# Antibody substitutions against HcpC

The target is the putative beta-lactamase HcpC from Haemophilus, possibly a single domain of it: MYFEGRGVKQDDFEAMKWFSKAAEQGNAKAQFIVGGLYWFGKGVQVNKSLAKEWLGKACDNGDQQGCEFYGKLNRGEM

The starting antibody Fv, numbered sequentially along each chain, is: VH: EVQLVESGGGLIQPGGSLRLSCAASGLTLSGNSMHWVRQAPGKGLEWVSVLDSSGKTKYADSVKGRFTISRNNSKNTLYLQMNSLRAEDTAIYYCARERLLPLDSWGQGTLVTVSS VL: DIQMTQSPSSVSASVGDRVTITCRASQGVFYWLAWYQQKPGKAPQLLIYAGDILQSGVPPRFSGSGSGTDFTLTITSLQPEDFASYYCQQLIPNQGYTFGGGTKVEIK

Predicted structure:
């Protein structure tokens, strides 16, 4: 149903559950935040492919920062 | 409830050393990114150091080489070892927990005064 | 490191006033931006994270906006307990975790 916490440190798992739940429900900002957490490895192991996927979803759902970040990633500017 | 309690501050002469402690309850330090932030009297907040959730450390340039952040997991306590202290290190030192994005929990601070 | 420019450095205001505080980052911080309130003699307390998300227990008269490089904290209808100092902080890893210089909100 919603994002699993695999690779997430134990104490960050609760916070990640909150963001993941909102992201799965289509909240564009939460999708951007989840993407950023995977991109920077905050509370999770770095996963740039998954980060890009979430940033793309954020963009598709109307988050302008998600579109900007996603575009930079596609152009190799990050 | 998360609580962070700093201790170990005091008056010390330039060149001296102090070790600050931050006892944590309501969270496990090894799973969190932990920070030291300081505030000189009448001044703003200045980031000092982080021990991130992966165990890596980073320091502000102003303290690099003089300060060491560490933790003792069995005591659930964060430390800041401060060596070669200078007058400009005079400040209230706070420990704080980073919960993925913000510093969401702060201790009350402990005062370090470095003067002759 | 990312530099954070916060303005104004102080503002004199009355109860009921609207107060606006801005922070500008020297490069994009996306939503990795938090706002803190600090009352005299007390530790800072988190008000807003991710640019615009209120921390639990923060009154709705506080709001955040912005993204990327430009962020704003707004207090609508200032209350007596809001006279304090306010700080922004960027939290991009390994970029200095830099605070803005602070804004002191004082009674007029």
């Amino acid at each position: 149903m919603y994002f699993e916490g695999r690779g997430v440190k134990q104490d960050d798992f609760e916070a990640m559950k909150w963001f993941s739940k909102a992201a799965e429900q289509g909240n564009a900002k939460a999708q951007f935040i989840v993407g950023g957490l995977y991109w920077f490895g905050k509370g999770v192991q770095v996963n740039k492919s998954l980060a890009k996927e979430w940033l793309g979803k954020a963009c598709d759902n109307g988050d302008q920062q998600g579109c900007e970040f996603y575009g930079k990633l596609n152009r190799g500017e990050m | 409830e998360v609580q962070l309690v700093e201790s170990g501050g005091g008056l010390i002469q330039p060149g001296g050393s102090l070790r600050l402690s931050c006892a944590a309850s309501g969270l496990t330090l090894s799973g969190n990114s932990m920070h030291w932030v300081r505030q000189a009297p009448g001044k703003g907040l200045e980031w000092v150091s982080v021990l991130d959730s992966s165990g890596k450390t980073k320091y502000a340039d102003s303290v690099k080489g003089r300060f060491t952040i560490s933790r003792n997991n069995s005591k659930n306590t964060l430390y800041l070892q401060m060596n070669s202290l200078r007058a400009e290190d005079t400040a209230i030192y706070y420990c704080a927990r980073e919960r993925l994005l913000p510093l969401d929990s702060w201790g009350q601070g402990t005062l370090v005064t470095v003067s002759s | 490191d990312i530099q954070m420019t916060q303005s104004p450095s102080s503002v004199s205001a009355s109860v009921g006033d609207r107060v606006t505080i801005t922070c500008r980052a020297s490069q994009g911080v996306f939503y990795w931006l938090a706002w803190y309130q600090q009352k005299p003699g007390k530790a800072p307390q988190l008000l807003i994270y991710a640019g615009d998300i209120l921390q639990s227990g923060v009154p709705p008269r506080f709001s955040g906006s912005g993204s990327g490089t430009d962020f704003t904290l707004t207090i609508t209808s200032l209350q007596p307990e809001d006279f304090a100092s306010y700080y922004c902080q960027q939290l991009i890893p390994n970029q200095g975790y830099t605070f803005g210089g602070g804004t002191k909100v004082e009674i007029k």

All structures and binding effects here are predictions from computed interfaces, not measurements.

## Round 1: heavy 100, light 52

Is a variant with heavy p.Leu100Arg and light p.Asp52Gly worth synthesizing for tighter binding?

Result: No, it is predicted to bind far worse. In CDR-H3, Leu100 rests against target Asp12, Ala15, Phe19 and Leu37, a mostly nonpolar patch that plausibly suits arginine poorly. In CDR-L2, glycine cannot keep Asp52's salt bridge to target Lys29. The variant has no reliable pose, and either change could be responsible. The starting design remains the reference, the best so far, on which each round builds.

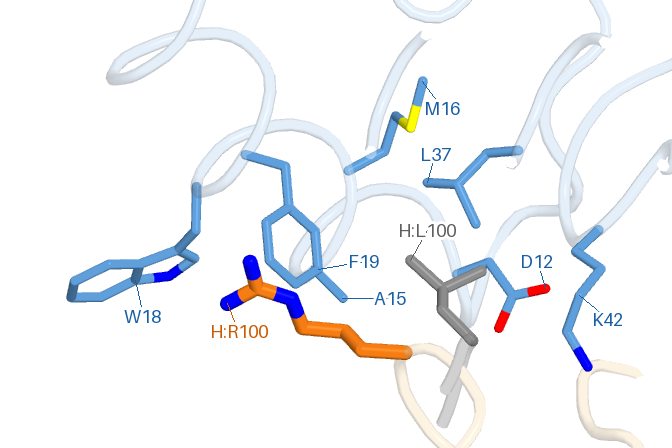
Heavy p.Leu100Arg overlaid on the earlier pose, with the old side chain gray, the new one orange and target residues, including Ala15, Phe19 and Leu37, blue. In every panel, a dashed line is a polar contact in that particular model; the text follows the consensus of the predictions, so the two can differ.

## Round 2: heavy 53, light 93

How do heavy p.Ser53Glu and light p.Pro93Ile alter the interaction?

Result: The predicted interaction is greatly diminished, and the pair is dropped. Ser53 in CDR-H2 grazes target Asp12, so glutamate could bring like charges together. Pro93 in CDR-L3 lies against target Phe40, and isoleucine lacks its backbone restraint. With no dependable pose, both explanations remain inferences.

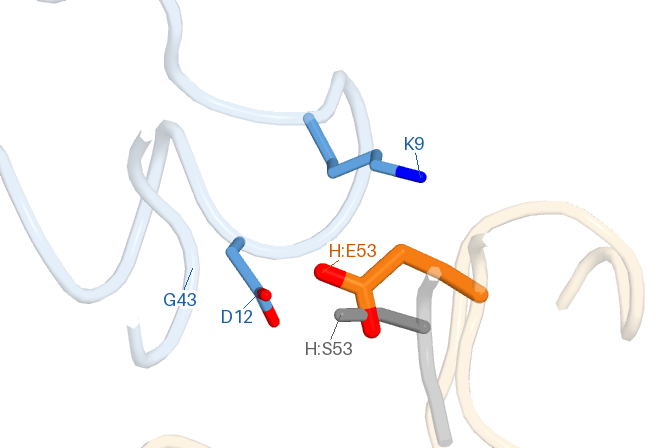
Heavy p.Ser53Glu overlaid on the earlier pose, near target Lys9, Asp12 and Gly43.

## Round 3: heavy 32, light 91 and 93

Suppose we swap in heavy p.Asn32Ser, light p.Leu91His and light p.Pro93Ser. Is that an upgrade?

Result: No, a predicted downgrade, so the reference stands. Asn32 in CDR-H1 only brushes target Asp11 and Asp12, and Leu91 in CDR-L3 has no consistent target contact. Losing Pro93's nonpolar ring against target Phe40 is a plausible cost, but the model cannot place this variant with confidence.

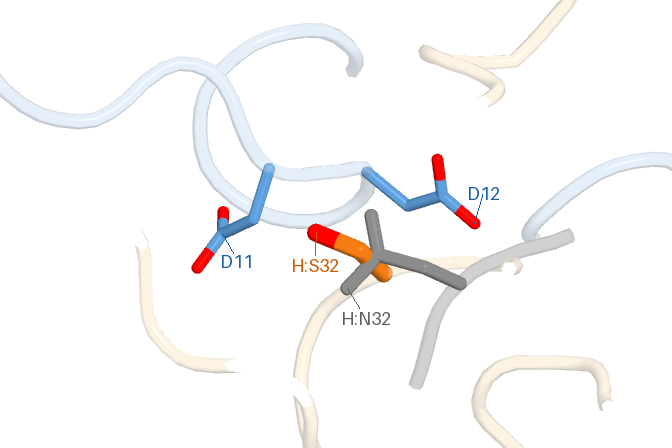
Heavy p.Asn32Ser beside target Asp11 and Asp12.

## Round 4: heavy 100, light 50

With heavy p.Leu100Gly and light p.Ala50Pro, would the binder hold on more firmly?

Result: No, far less firmly in the prediction, and neither is kept. Glycine removes the side chain that covers target Ala15, Phe19 and Leu37. Ala50 in CDR-L2 hydrogen-bonds through its backbone to target Lys29, and proline may distort that geometry. No trustworthy pose emerges to test either idea.

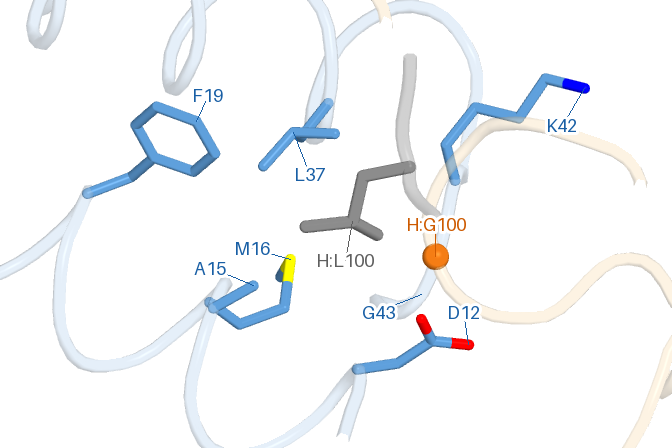
Heavy p.Leu100Gly with target Asp12, Ala15, Phe19 and Leu37.

## Round 5: light 49

Is light p.Tyr49Val better, worse or a tie?

Result: A predicted tie, leaving the reference unchanged. This framework tyrosine only skims target Phe19, and valine makes no lasting contact. The pose shifts, bringing heavy Arg99 against target Gln10 and light Ile53 against target Phe3, with no net benefit. The ring appears dispensable.

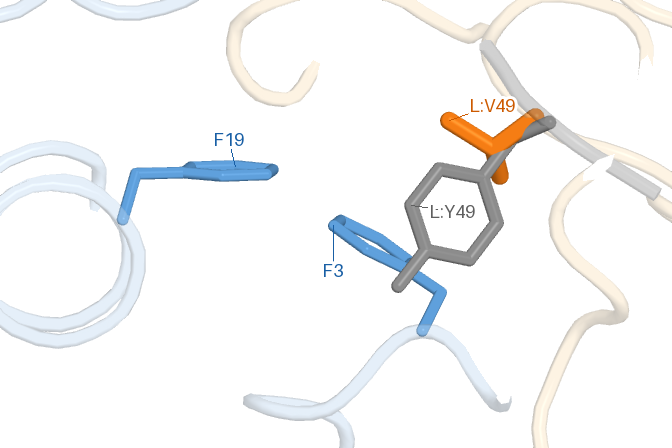
Light p.Tyr49Val near target Phe3 and Phe19.

## Round 6: light 30

In the model, does light p.Phe30Met tighten or loosen the complex?

Result: Neither; modelled binding is about the same, and phenylalanine stays. In CDR-L1, Phe30 nestles against target Phe32, Phe69 and Met78. Methionine keeps both aromatic partners and trades Met78 for Phe40, while light Gly68 gains a backbone hydrogen bond to target Gln65. A flexible nonpolar chain can apparently replace the ring.

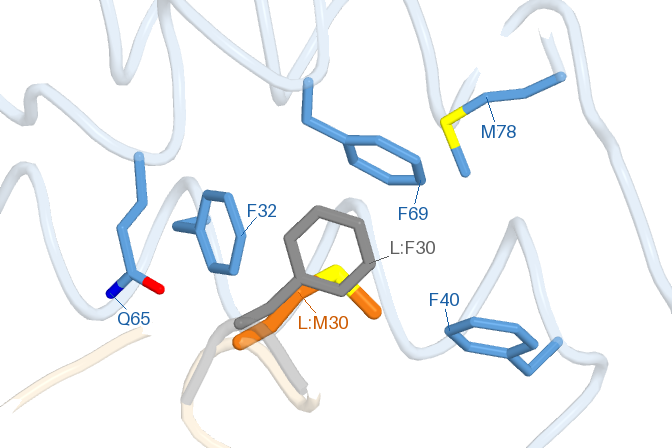
Light p.Phe30Met among target Phe32, Phe40, Phe69 and Met78.

## Round 7: light 31

Is light p.Tyr31His worth making for tighter binding?

Result: Yes, it is predicted to bind far better and becomes the reference. Like tyrosine, this CDR-L1 histidine sits against target Lys29, Phe32, Asp63 and Gln65 and hydrogen-bonds to Asp63. The unchanged partners do not explain the gain. The pose does shift, so perhaps the smaller polar ring lets the antibody settle more favorably.

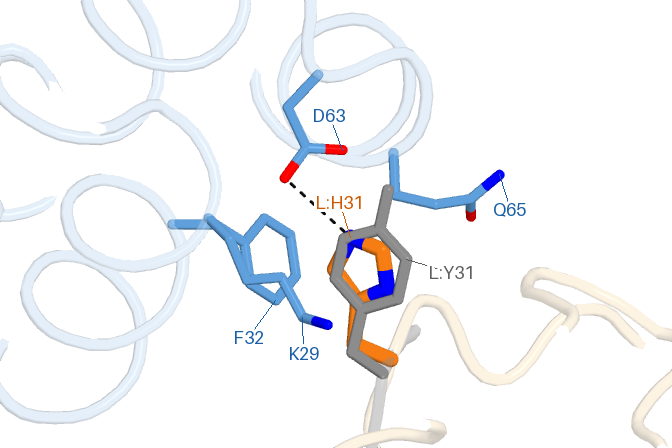
Light p.Tyr31His with target Lys29, Phe32, Asp63 and Gln65.

## Round 8: heavy 56

What does heavy p.Lys56Ser do to the interaction?

Result: It leaves the predicted interaction essentially unaltered and is not adopted. Neither side chain at this CDR-H2 position consistently reaches the target. Although the pose moves, the lost charge has no evident partner to miss it.

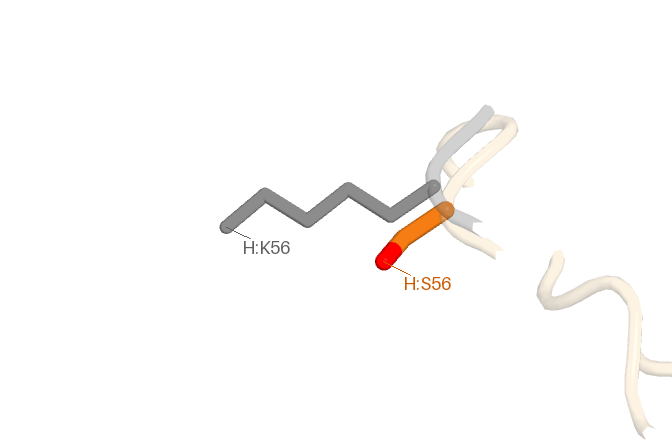
Heavy p.Lys56Ser, with no target residue close enough to draw.

## Round 9: heavy 99 and 100, light 52

Would heavy p.Arg99Gly, heavy p.Leu100Asn and light p.Asp52Asn together be an upgrade?

Result: No, a large predicted downgrade, and the reference holds. In its current pose, Arg99 in CDR-H3 forms a salt bridge with target Asp12, Leu100 touches target Leu37, and Asp52 pairs with target Lys29. The substitutions remove both charges and make the leucine site polar. The resulting pose is too uncertain to apportion blame.

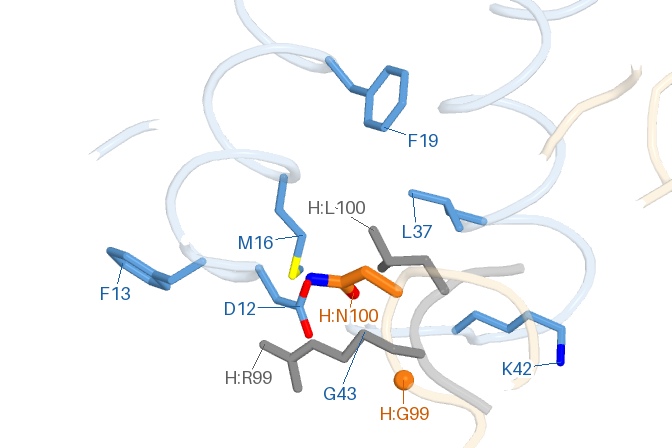
Heavy p.Leu100Asn and p.Arg99Gly overlaid on the earlier pose, near target Asp12, Phe19 and Leu37.

## Round 10: heavy 98, light 30 and 93

Given heavy p.Glu98Tyr, light p.Phe30Leu and light p.Pro93Val, would the grip be firmer?

Result: No, the computed grip is far weaker, and the set is discarded. Tyrosine cannot reproduce the salt bridge from Glu98 in CDR-H3 to target Lys42. Phe30 now spans target Phe32, Gln65, Glu68, Phe69 and Lys72, and Pro93 meets target Phe40. Their replacements stay nonpolar but change shape, with effects unclear in the absence of a credible pose.

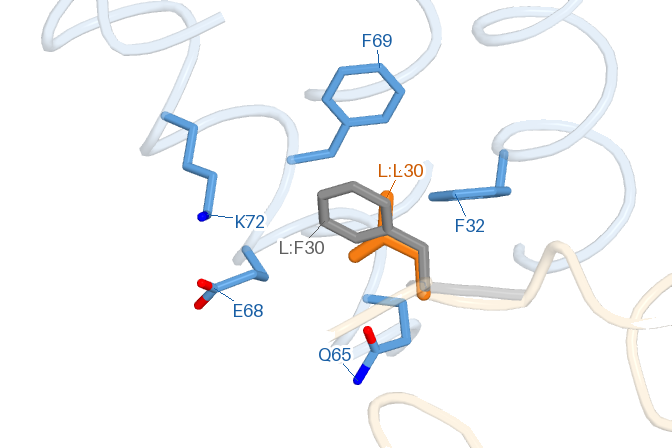
Light p.Phe30Leu overlaid on the earlier pose, near target Phe32, Glu68 and Phe69.

## Round 11: light 30 and 31

Better, worse or tie: where do light p.Phe30Tyr and p.His31Leu land?

Result: Far worse by prediction, so His31 and Phe30 stay. Tyr30 retains target Phe32, Glu68 and Phe69 but loses Gln65 and Lys72. Leu31 touches target Phe32 and Ile33, giving up Lys29, Gln65 and the hydrogen bond to Asp63. As the pose shifts, light Trp32 leaves target Phe32, while heavy Leu100 gains a backbone hydrogen bond to target Lys42. Losing the Asp63 bond may matter, though its effect is not isolated.

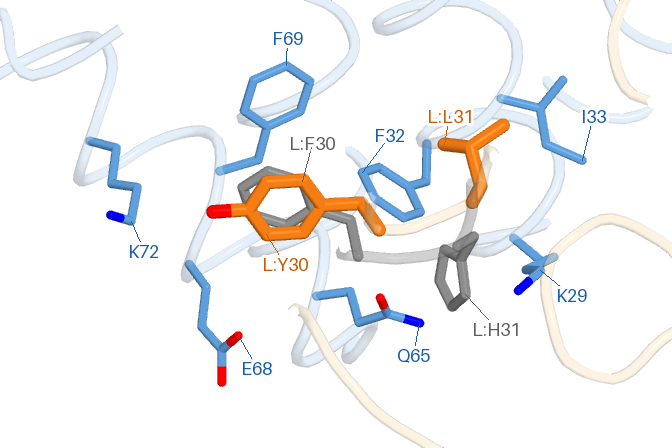
Light p.Phe30Tyr and p.His31Leu with target Lys29, Phe32, Ile33 and Phe69.

## Round 12: heavy 98, light 31 and 93

Do heavy p.Glu98Leu, light p.His31Arg and light p.Pro93Ser tighten or loosen the modelled complex?

Result: They loosen it greatly in the model and are set aside. Leucine cannot pair with target Lys42, and serine offers target Phe40 less nonpolar surface than proline. Arginine could bond to target Asp63 as histidine does, but brings a long, positive side chain near target Lys29. No convincing pose settles the matter.

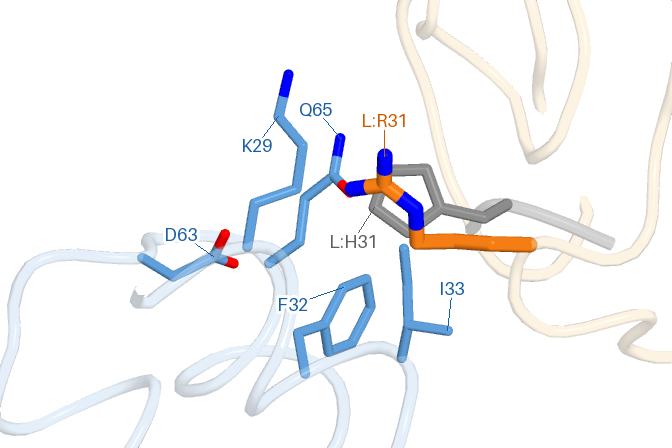
Light p.His31Arg near target Lys29, Phe32, Asp63 and Gln65.

## Round 13: heavy 99, light 49 and 92

Does a variant with heavy p.Arg99Lys, light p.Tyr49Val and light p.Ile92Leu merit synthesis?

Result: Likely so; predicted binding improves, and all three enter the reference. Lys99 gives up the salt bridge to target Asp12 and only brushes that region. Val49 again makes no stable contact. In CDR-L3, Leu92 reaches target Phe40, which Ile92 no longer reliably touches, while light Trp32 loses that partner.

Heavy Leu101 also gains contact with target Lys42, and light Val58 a backbone hydrogen bond to target Tyr2. Leucine against an aromatic ring is a plausible benefit, but no substitution earns sole credit.

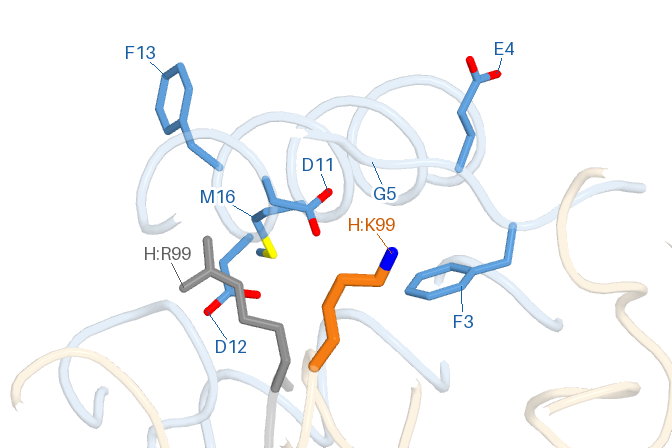
Heavy p.Arg99Lys near target Phe3, Gly5, Asp11 and Asp12.

## Round 14: light 32 and 51

How does the interaction respond to light p.Trp32Tyr and p.Gly51Ala?

Result: The predicted interaction is enhanced, and both carry forward. In CDR-L1, Trp32 lies against target Phe32, Ile33 and Gly36; the smaller tyrosine keeps Phe32 and exchanges the others for Phe40. Position 51 has no persistent target contact either way, though alanine might stiffen CDR-L2. Aromatic fit, loop shape or both could explain the gain.

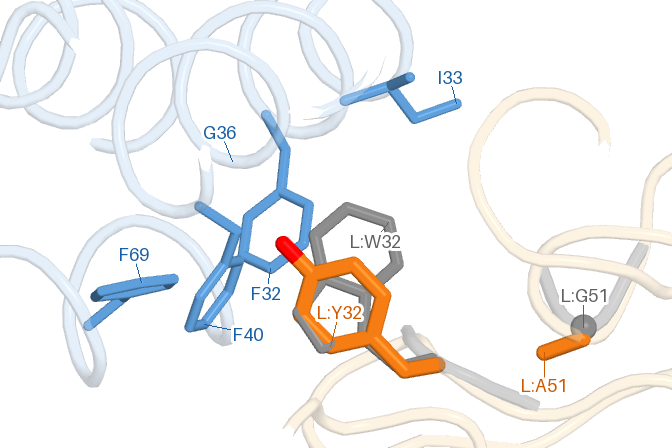
Light p.Trp32Tyr and p.Gly51Ala with target Phe32, Ile33, Gly36 and Phe40.

## Round 15: heavy 98, light 31

Suppose we introduce heavy p.Glu98Gln and light p.His31Trp. Is that a step up?

Result: No, a steep predicted step down, and the reference is retained. Glutamine preserves Glu98's shape but not the charge that pairs with target Lys42. Tryptophan may crowd the site where His31 bonds to target Asp63. The model finds no secure placement.

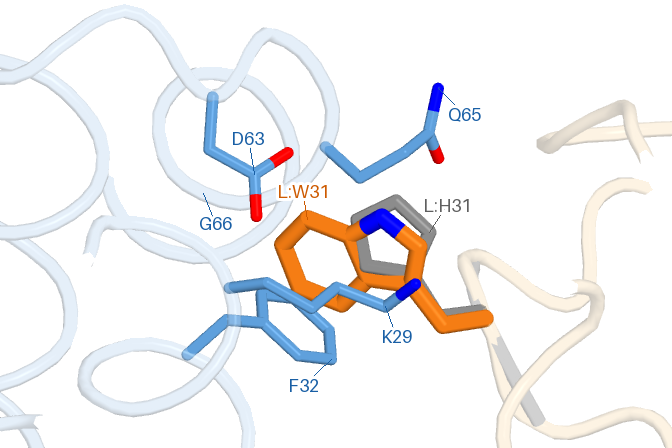
Light p.His31Trp overlaid on the earlier pose, near target Lys29, Phe32, Asp63 and Gln65.

## Round 16: heavy 32, light 32 and 56

Would heavy p.Asn32Arg, light p.Tyr32Lys and light p.Ser56Lys make the binder hold more firmly?

Result: No, it is expected to hold far less firmly, and none is kept. Heavy Asn32 and light Ser56, in CDR-L2, merely graze target Asp12 and Tyr2, respectively. Light Tyr32 engages target Phe32 and Phe40, so replacing its ring with a charged chain is a reasonable suspect. The pose is unreliable, however.

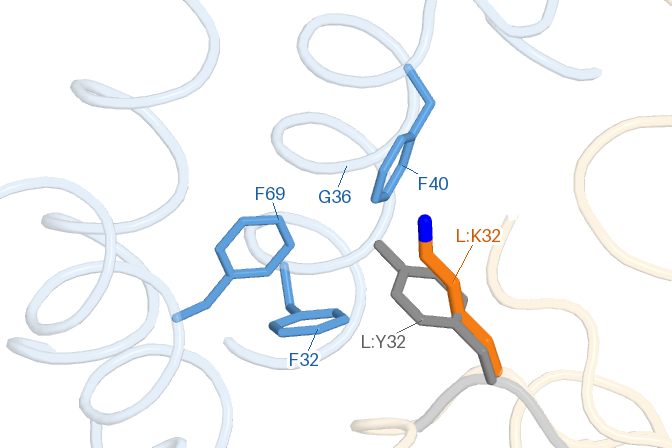
Light p.Tyr32Lys overlaid on the earlier pose, near target Phe32, Phe40 and Phe69.

## Round 17: light 32, 52 and 92

Should light p.Tyr32Leu, p.Asp52Glu and p.Leu92Asn be tagged better, worse or tie?

Result: Far worse in the prediction, so the reference is unchanged. Target Phe40's partners lose an aromatic ring at position 32 and nonpolar character at 92. Glutamate keeps Asp52's charge, but its extra length may misalign the salt bridge to target Lys29. No well-defined pose distinguishes these possibilities.

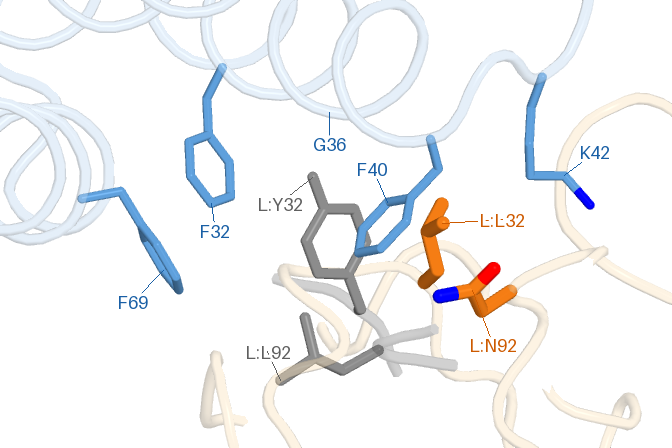
Light p.Tyr32Leu and p.Leu92Asn near target Phe32, Phe40 and Lys42.

## Round 18: heavy 98, 100 and 101

Is the modelled complex tighter or looser with heavy p.Glu98Asn, p.Leu100Ser and p.Leu101Met?

Result: Much looser in the model, and the set is rejected. Both CDR-H3 partners of target Lys42 change: Glu98 loses its charge, and Leu101 becomes more flexible. Serine probably covers target Asp12, Ala15 and Leu37 less well than Leu100. The new contacts cannot be modelled confidently.

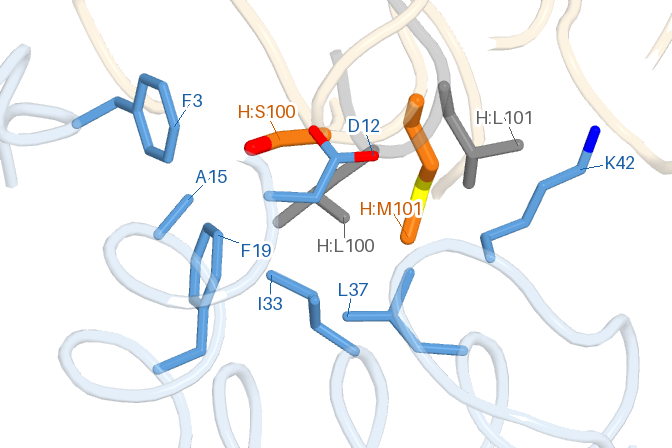
Heavy p.Leu100Ser and p.Leu101Met overlaid on the earlier pose, near target Ala15, Leu37 and Lys42.

## What this target wants

The best design comes from round 14 and is predicted to bind far better than the start, with a confidently modelled interface. It carries heavy p.Arg99Lys and light p.Tyr31His, p.Trp32Tyr, p.Tyr49Val, p.Gly51Ala and p.Ile92Leu.

Its sequence is: VH: EVQLVESGGGLIQPGGSLRLSCAASGLTLSGNSMHWVRQAPGKGLEWVSVLDSSGKTKYADSVKGRFTISRNNSKNTLYLQMNSLRAEDTAIYYCAREKLLPLDSWGQGTLVTVSS VL: DIQMTQSPSSVSASVGDRVTITCRASQGVFHYLAWYQQKPGKAPQLLIVAADILQSGVPPRFSGSGSGTDFTLTITSLQPEDFASYYCQQLLPNQGYTFGGGTKVEIK

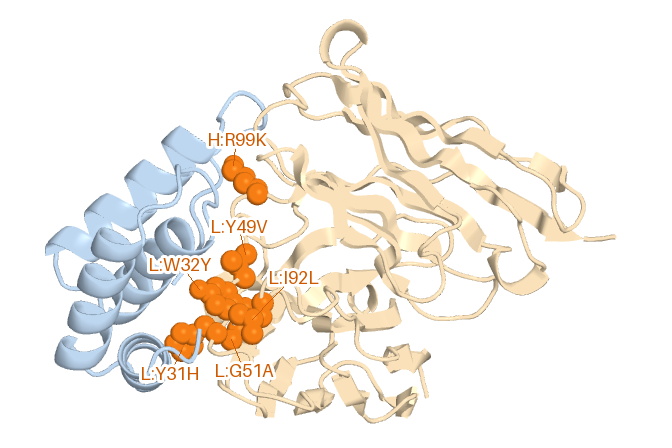
The final complex, with the target pale blue, the binder pale orange and side chains that differ from the start as orange spheres.

The predictions most clearly favor histidine at light 31, a compact polar ring bonded to target Asp63. Around it, they favor aromatic or nonpolar cover for target Phe32, Phe40 and Phe69: phenylalanine at light 30 (methionine ties earlier), tyrosine at 32, leucine at 92 and proline at 93.

They also favor keeping acids at heavy 98 and light 52, paired with target Lys42 and Lys29, and leucines at heavy 100 and 101, against target Leu37 and Lys42. Backbone hydrogen bonds from light Ala50 to target Lys29, and from light Leu54 and Val58 to the start of the target chain, extend the interface.

The predictions discourage neutralizing those acids, making the nonpolar contacts polar, or replacing light His31 or Pro93. Each warning rests on combined substitutions, so its individual weight remains uncertain.